The binder covered a stretch of thioredoxin, from Actinomycetota, that ran from the loop at the active-site cysteines across neighbouring loops to the flanking helices. All the structures and effects on binding described here came from computer prediction, and none was measured at the bench.

Target sequence: MQAVTDAEFPTTVLGSDKPVLVDFWAEWCGPCRQVSPILEEIAAEYGDKITIVKMNVDENPQTPASYRVTSIPTLNVYQNGEIVQSIIGAKPKSLLLKELDAFVS

Starting binder, the first baseline: RNFLDDREVTEEEIEDEKGKLRPTIIVRLPGIESLDDINEAIRQGMELAKDLPGYRLAEAGPDENGEADFSDPDFDDEEDITAVNLYYVKQ

Predicted structure:
Amino acid sequence: MQAVTDAEFPTTVLGSDKPVLVDFWAEWCGPCRQVSPILEEIAAEYGDKITIVKMNVDENPQTPASYRVTSIPTLNVYQNGEIVQSIIGAKPKSLLLKELDAFVS
Amino acid sequence: RNFLDDREVTEEEIEDEKGKLRPTIIVRLPGIESLDDINEAIRQGMELAKDLPGYRLAEAGPDENGEADFSDPDFDDEEDITAVNLYYVKQ
């Protein structure tokens, strides 16, 4: 799963022609480790419909601050340069797919 | 349903990325019986943050140790998830 920096975010995320799900995470975050393999599965299954990337909030503090990401994991979906969904907390695959239905169906 | 009524509260000091110990309140909300309960429990945890002055919600998720593999074929999202954990760190 591609890692994105503060510098790359405008081009890679906001400039994408597909919806982009950004996984905001950190090394100290236990729930983040639970969701990572689920996101790899979704990326493999739905990569033609949605791009999934990750951003380490300790290494890249500017983007999380500008979108008021205060807890992790937070999964933000960006489309056409704008945030269109925010999913707070680690969730199982069935719930994530239900919440992402507009993008993966 | 009010998941906060059955909350289990633990206080720990947890190391941040710089090795500094931060006072942390860990709230476990048991009684999860459906996927919708997960979302409602997280929402209630976000509201609880307003009652914890000097703390903010830093992490949330159903498995408190990060060891559960939600992609395990034997894992049943609706039957095997029975609680949500919320981590509040001192600001």

The first mutant had methionine in place of binder Asn39 and alanine in place of Phe70. Asn39, in the first helix, had hydrogen-bonded to target Lys91 and Glu99, while loop residue Phe70 had rested against target Gln34, Ile38, Lys91 and Pro92. The predicted verdict was strongly destabilizing for binding. No reliable docking emerged, perhaps because polar anchoring and nonpolar bulk went together.

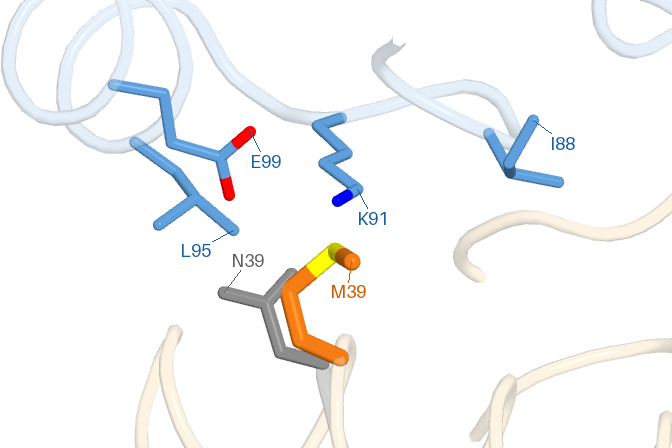
Methionine (orange) in place of Asn39 (gray), overlaid on the baseline pose, with target Lys91 and Glu99 (blue). Dashes in these pictures mark polar contacts in a single prediction; a bond that most other predictions lack is treated as absent in the text.

Next came leucine in place of Glu17 and glutamate in place of Ser71, both in binder loops. Glu17 had lain against the like-charged target Asp58, and Ser71 had grazed target Pro37 and Glu41. As I read the prediction, this was a large loss for binding. The binder's placement became uncertain; a new acid near target Glu41 may have outweighed any relief of repulsion.

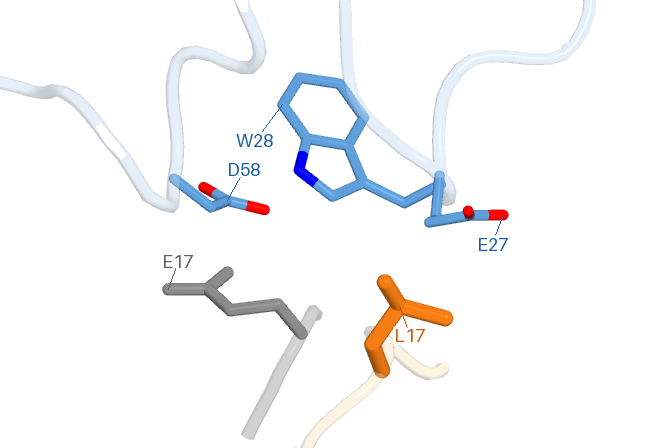
Leucine in place of Glu17, with target Glu27, Trp28 and Asp58.

Arginine in place of helical Met46 came with lysine in place of Ala58, in the binder's third strand. Met46 had skimmed target Ile88, and Ala58 had paired backbones with target Ile72. Predicted recognition of the target was far poorer. With no dependable complex to inspect, I could only suspect that long, charged side chains fitted badly there.

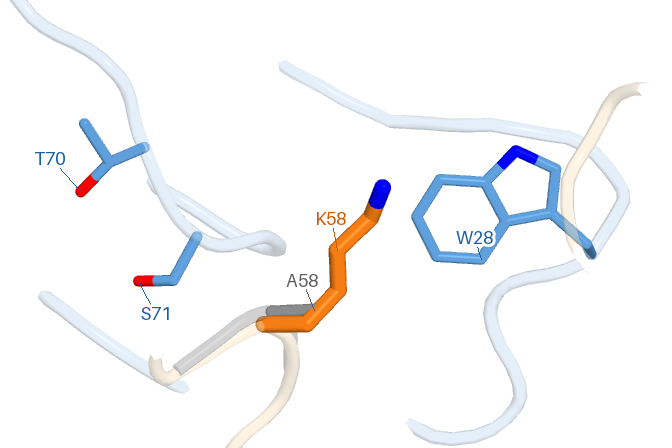
Lysine in place of Ala58, with target Trp28, Thr70 and Ser71.

Another mutant carried methionine in place of Leu35 and valine in place of Asp69. Helical Leu35 had leaned on target Ser94 and Leu95; loop residue Asp69 had no lasting partner. The pair was computed to be severely destabilizing for binding. No clear pose remained, and the old contacts did not explain so large a drop.

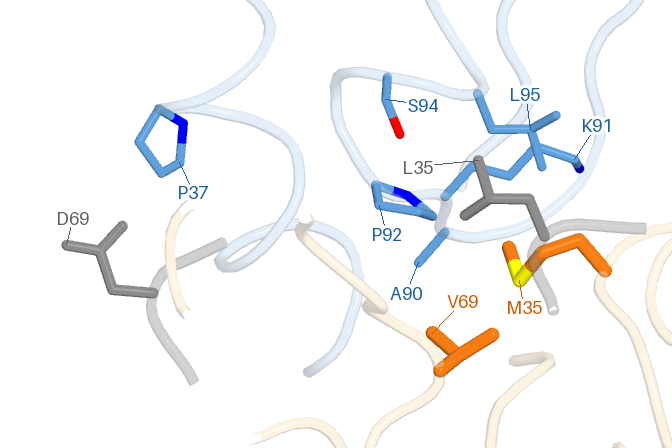
Methionine and valine in place of Leu35 and Asp69, with target Pro37, Ser94 and Leu95.

Glycine in place of Asn39 accompanied proline in place of Arg56. Asn39 had bonded to target Lys91 and Glu99, and third-strand Arg56 to the backbone of target Thr70. To my eye, this was a major predicted loss. The docking was unresolved, plausibly because glycine loosens helices and proline disrupts strands.

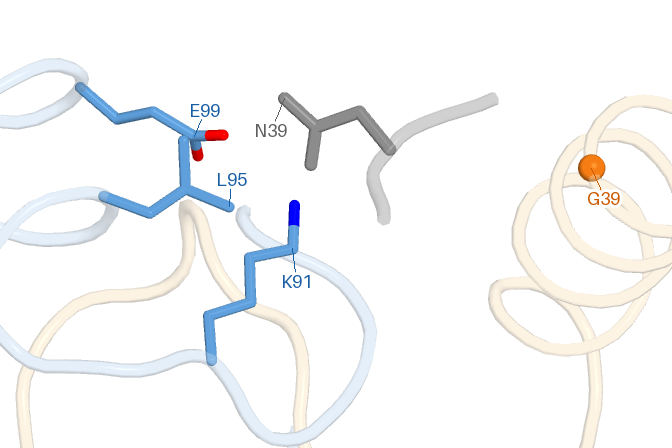
Glycine in place of Asn39, overlaid on the baseline pose, with target Lys91 and Glu99.

One binder loop then took arginine in place of Ala68 and glycine in place of Ser71. Ala68 had brushed target Gln34, and Ser71 target Pro37 and Glu41. Modelled recognition was much poorer. The binder found no convincing position, which such light contacts left unexplained.

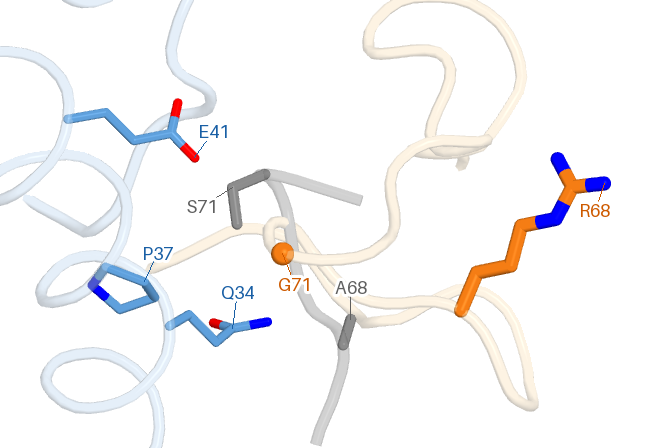
Arginine and glycine in place of binder Ala68 and Ser71, overlaid on the baseline pose, with target Gln34, Pro37 and Glu41.

Alanine in place of Glu59 was paired with leucine in place of Phe70. Third-strand Glu59 had touched target Trp28, Cys29 and Pro31 and bonded to the Gly30 backbone; Phe70 had covered target Gln34, Ile38, Lys91 and Pro92. The predicted verdict was stabilizing, and this became the baseline. Ala59 kept contact with target Pro31 and Leu70 with target Ile38, while binder Ala58 reached target Trp28. A small, uncharged residue probably suited this largely nonpolar patch, though either replacement could have been responsible.

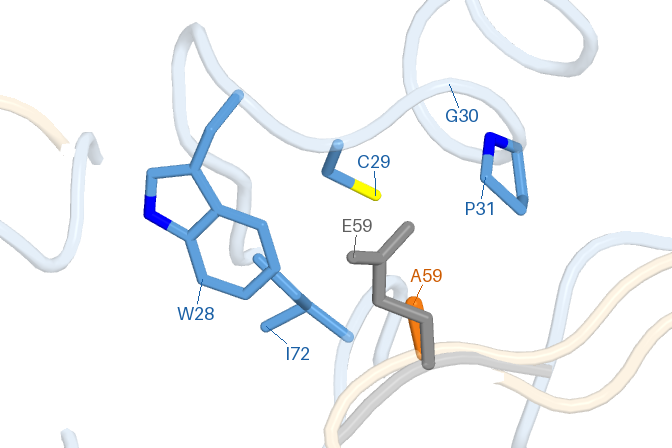
Alanine in place of Glu59, with target Trp28, Cys29, Gly30 and Pro31.

The same strand next received serine in place of Ala58 and alanine in place of Gly61. Ala58 had touched target Trp28 and paired with Ile72; Gly61 had only grazed target Pro31 and Ala90. I read this as a predicted gain, and both were carried forward. The pose shifted: Ser58 lay against target Cys29 and Pro31, and Ala61 paired backbones with target Ala90. Binder Glu17 left target Asp58 for Glu27 and Arg33, and binder Arg22 met target Trp28. The benefit may have come from this reseating as a whole.

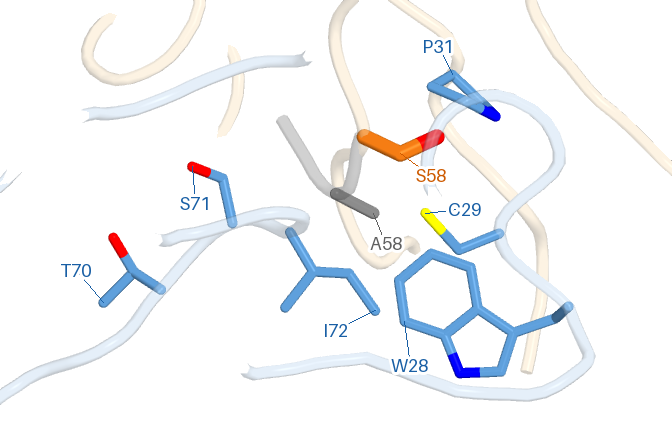
Serine in place of Ala58, with target Cys29, Pro31 and Ile72.

Tyrosine in place of Glu17 came with threonine in place of Ala68. Glu17 now had a salt bridge to target Arg33 and a backbone bond to target Glu27, while Ala68's backbone bonded to target Gln34. Predicted recognition was far poorer. No trustworthy pose appeared, possibly in part because tyrosine could not supply the charge pair.

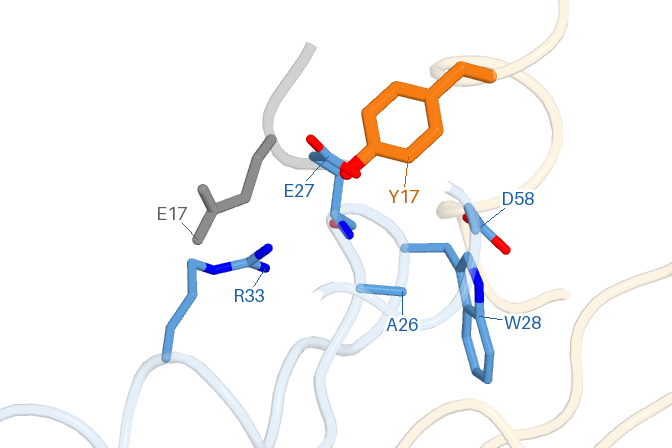
Tyrosine in place of Glu17, overlaid on the baseline pose, with target Glu27 and Arg33.

Then came alanine in place of Pro62 and asparagine in place of binder Ser71. Third-strand Pro62 had touched target Pro92, whereas Ser71 by then had no steady partner. The computed verdict was stabilizing, making this the baseline. Ala62 made no lasting contact, but Asn71 bonded to the target's Gln34 backbone and rested on its Pro37. Binder Ser58 gained a bond to the target's Ile72 backbone, and binder Met46 met target Ser71. Asparagine's longer reach, a strand freed of proline, or both may have helped.

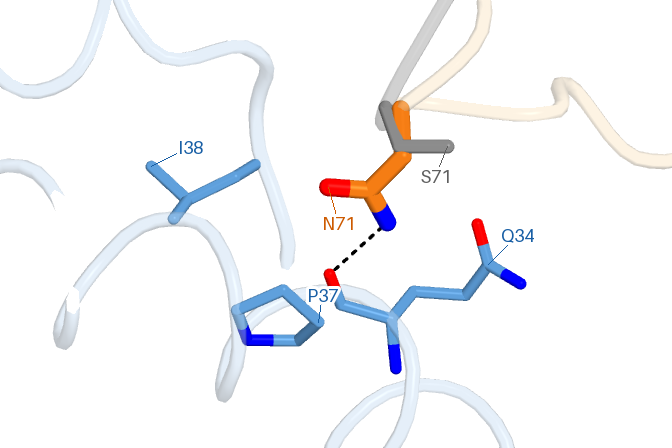
Asparagine in place of binder Ser71, with target Gln34, Pro37 and Ile38.

Leucine in place of Glu17 returned, with aspartate in place of Asn39. Glu17 had engaged target Glu27 and Arg33, and Asn39 target Lys91 and Glu99. The way I saw it, this was a heavy predicted loss. The placement was unreliable; losing the salt bridge and bringing an acid near target Glu99 were both plausible causes.

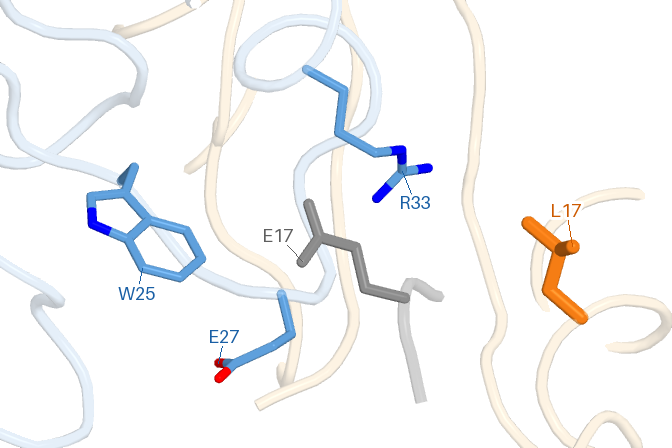
Leucine in place of Glu17, overlaid on the baseline pose, with target Trp25, Glu27 and Arg33.

Asparagine in place of Lys18 accompanied glutamine in place of Leu57. Loop residue Lys18 had touched target Glu27, and third-strand Leu57 had lain against target Ser71 while pairing with Ile72. Modelled recognition was much poorer. No definite complex formed, and I wondered whether a polar side chain had disturbed the strand pairing.

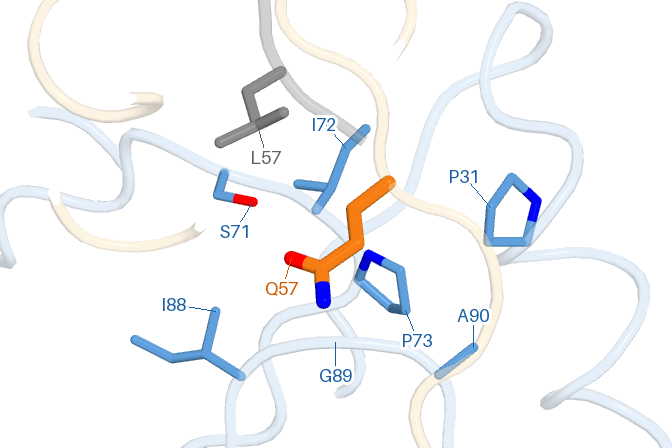
Glutamine in place of Leu57, overlaid on the baseline pose, with target Ser71 and Ile72.

The next mutant had arginine in place of Lys18, beside target Glu27, and lysine in place of Ala59, whose backbone had bonded to target Ile72 and Ala90. It was predicted to be sharply destabilizing for binding. The docking was uncertain, perhaps because lysine found little room where the backbones met.

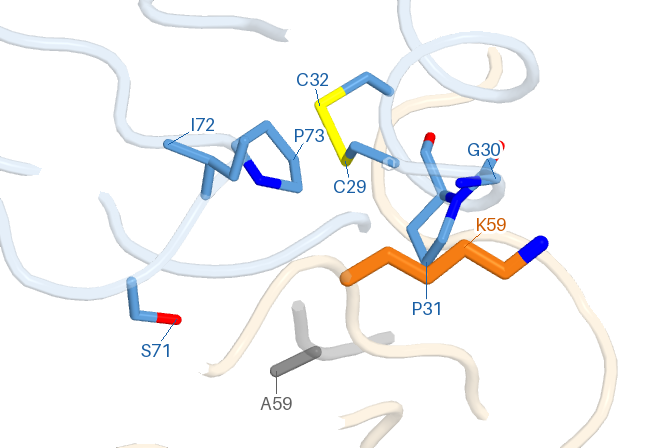
Lysine in place of Ala59, overlaid on the baseline pose, with target Pro31, Cys32 and Ile72.

Leucine in place of Ile42 came with valine in place of Phe75. Helical Ile42 had rested on target Ile88, and loop residue Phe75 on target Pro92. I took the prediction as a non-event for binding, and the baseline stood. Leu42 kept its partner, Val75 only skimmed its own, and binder Met46 lost its contacts. Binder Ser58 reached target Trp28, which may have compensated.

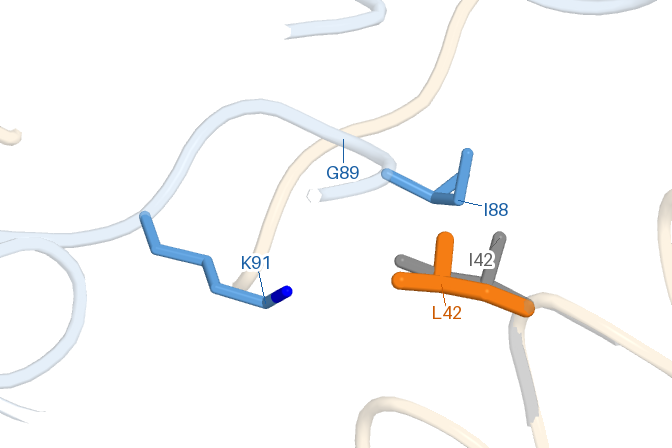
Leucine in place of Ile42, with target Ile88, Gly89 and Lys91.

Phenylalanine in place of Leu57 was combined with glycine in place of Asp80. Leu57 had engaged target Ser71 and Ile72; loop residue Asp80 had no regular contact. Predicted recognition was intact, leaving the baseline unchanged. Phe57 retained the packing and backbone pairing, though some hydrogen bonds were lost and binder Asp77 bonded to the target's Lys93 backbone. Position 57 apparently had room for a larger hydrophobic group.

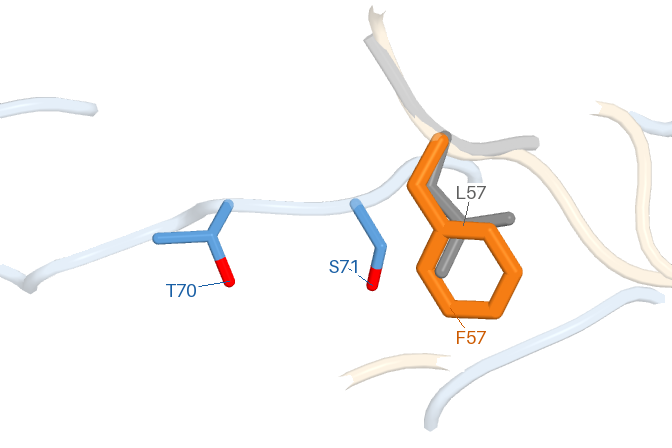
Phenylalanine in place of Leu57, with target Thr70 and Ser71.

Isoleucine in place of Glu17 and glutamine in place of Asn39 altered the partners of target Arg33 and of target Lys91 and Glu99, respectively. The computed verdict was strongly destabilizing. The pose moved, Ile17 held no steady contact, Gln39 scarcely touched its partners, and binder Leu35 left target Leu95. Both the charge at 17 and the amide's length at 39 may have mattered.

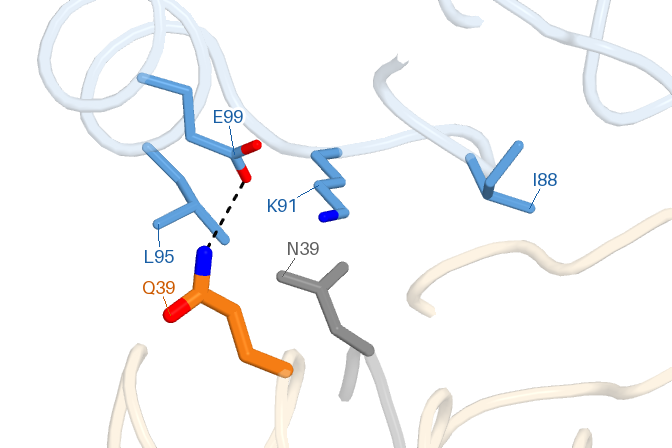
Glutamine in place of Asn39, with target Lys91, Leu95 and Glu99.

Lysine in place of Arg56 came with glutamate in place of Leu57. Arg56 had lain on target Trp28 and formed a salt bridge with target Asp58; Leu57 had adjoined target Ser71 and Ile72. By my reading, this was a large predicted loss. No credible pose survived. Lysine kept the charge, so I suspected the loss of arginine's flat head group or of leucine's nonpolar surface.

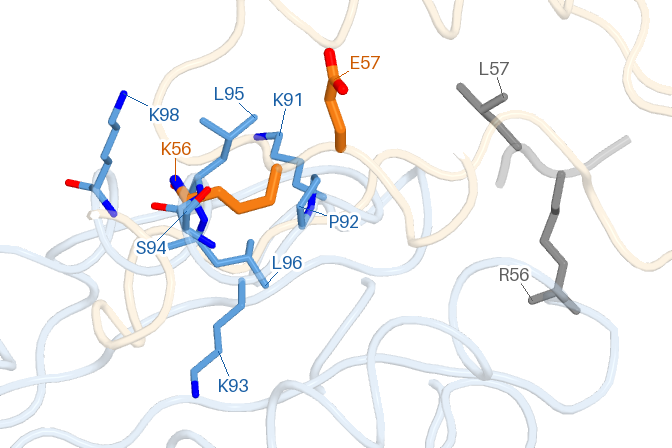
Lysine and glutamate in place of Arg56 and Leu57, with target Lys91, Pro92 and Leu95.

Aspartate in place of Glu17 was paired with tryptophan in place of Arg22. Glu17 had engaged target Glu27 and Arg33, and second-strand Arg22 target Trp28. Modelled recognition was intact, and the baseline stayed. Asp17 kept the salt bridge, although it and binder Asp16 sat near the like-charged target Glu27, and Trp22 still met target Trp28. Preserving those interactions probably sufficed.

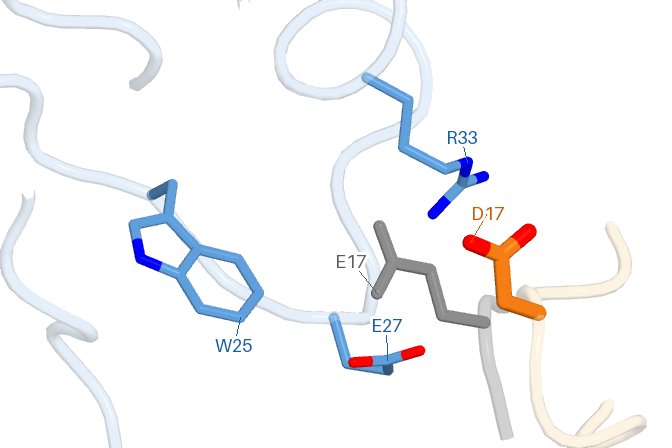
Aspartate in place of Glu17, with target Trp25, Glu27 and Arg33.

The best design carried Ser58, Ala59, Ala61, Ala62, Leu70 and Asn71, and was predicted to bind far better than the start, with a confidently modelled interface.

Its sequence: RNFLDDREVTEEEIEDEKGKLRPTIIVRLPGIESLDDINEAIRQGMELAKDLPGYRLSAAAADENGEADLNDPDFDDEEDITAVNLYYVKQ

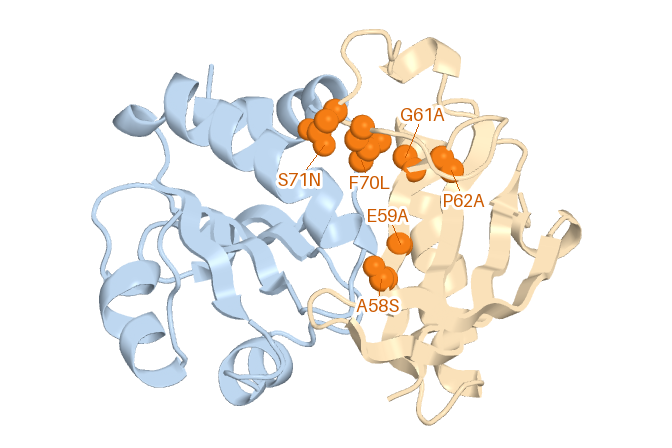
The whole final complex, with the target pale blue, the binder pale orange and the replaced side chains as orange spheres.

Because replacements came in pairs, the preferences at single positions remained inferences. The predictions favored a binder strand bonded backbone to backbone with target Ile72 and Ala90, with a hydrophobic residue at 57, small ones from 58 to 62, and Arg56 against target Trp28 and Asp58. Around it they favored an acid at binder position 17 for target Arg33, Asn39 for target Lys91 and Glu99, Leu35 against target Leu95, a nonpolar residue at 42 for target Ile88, and Leu70 and Asn71 beside target Gln34. They disfavored mutants with lysine at 58 or 59, polar side chains at 57, uncharged ones at 17, or any tested substitute for Asn39 or Arg56.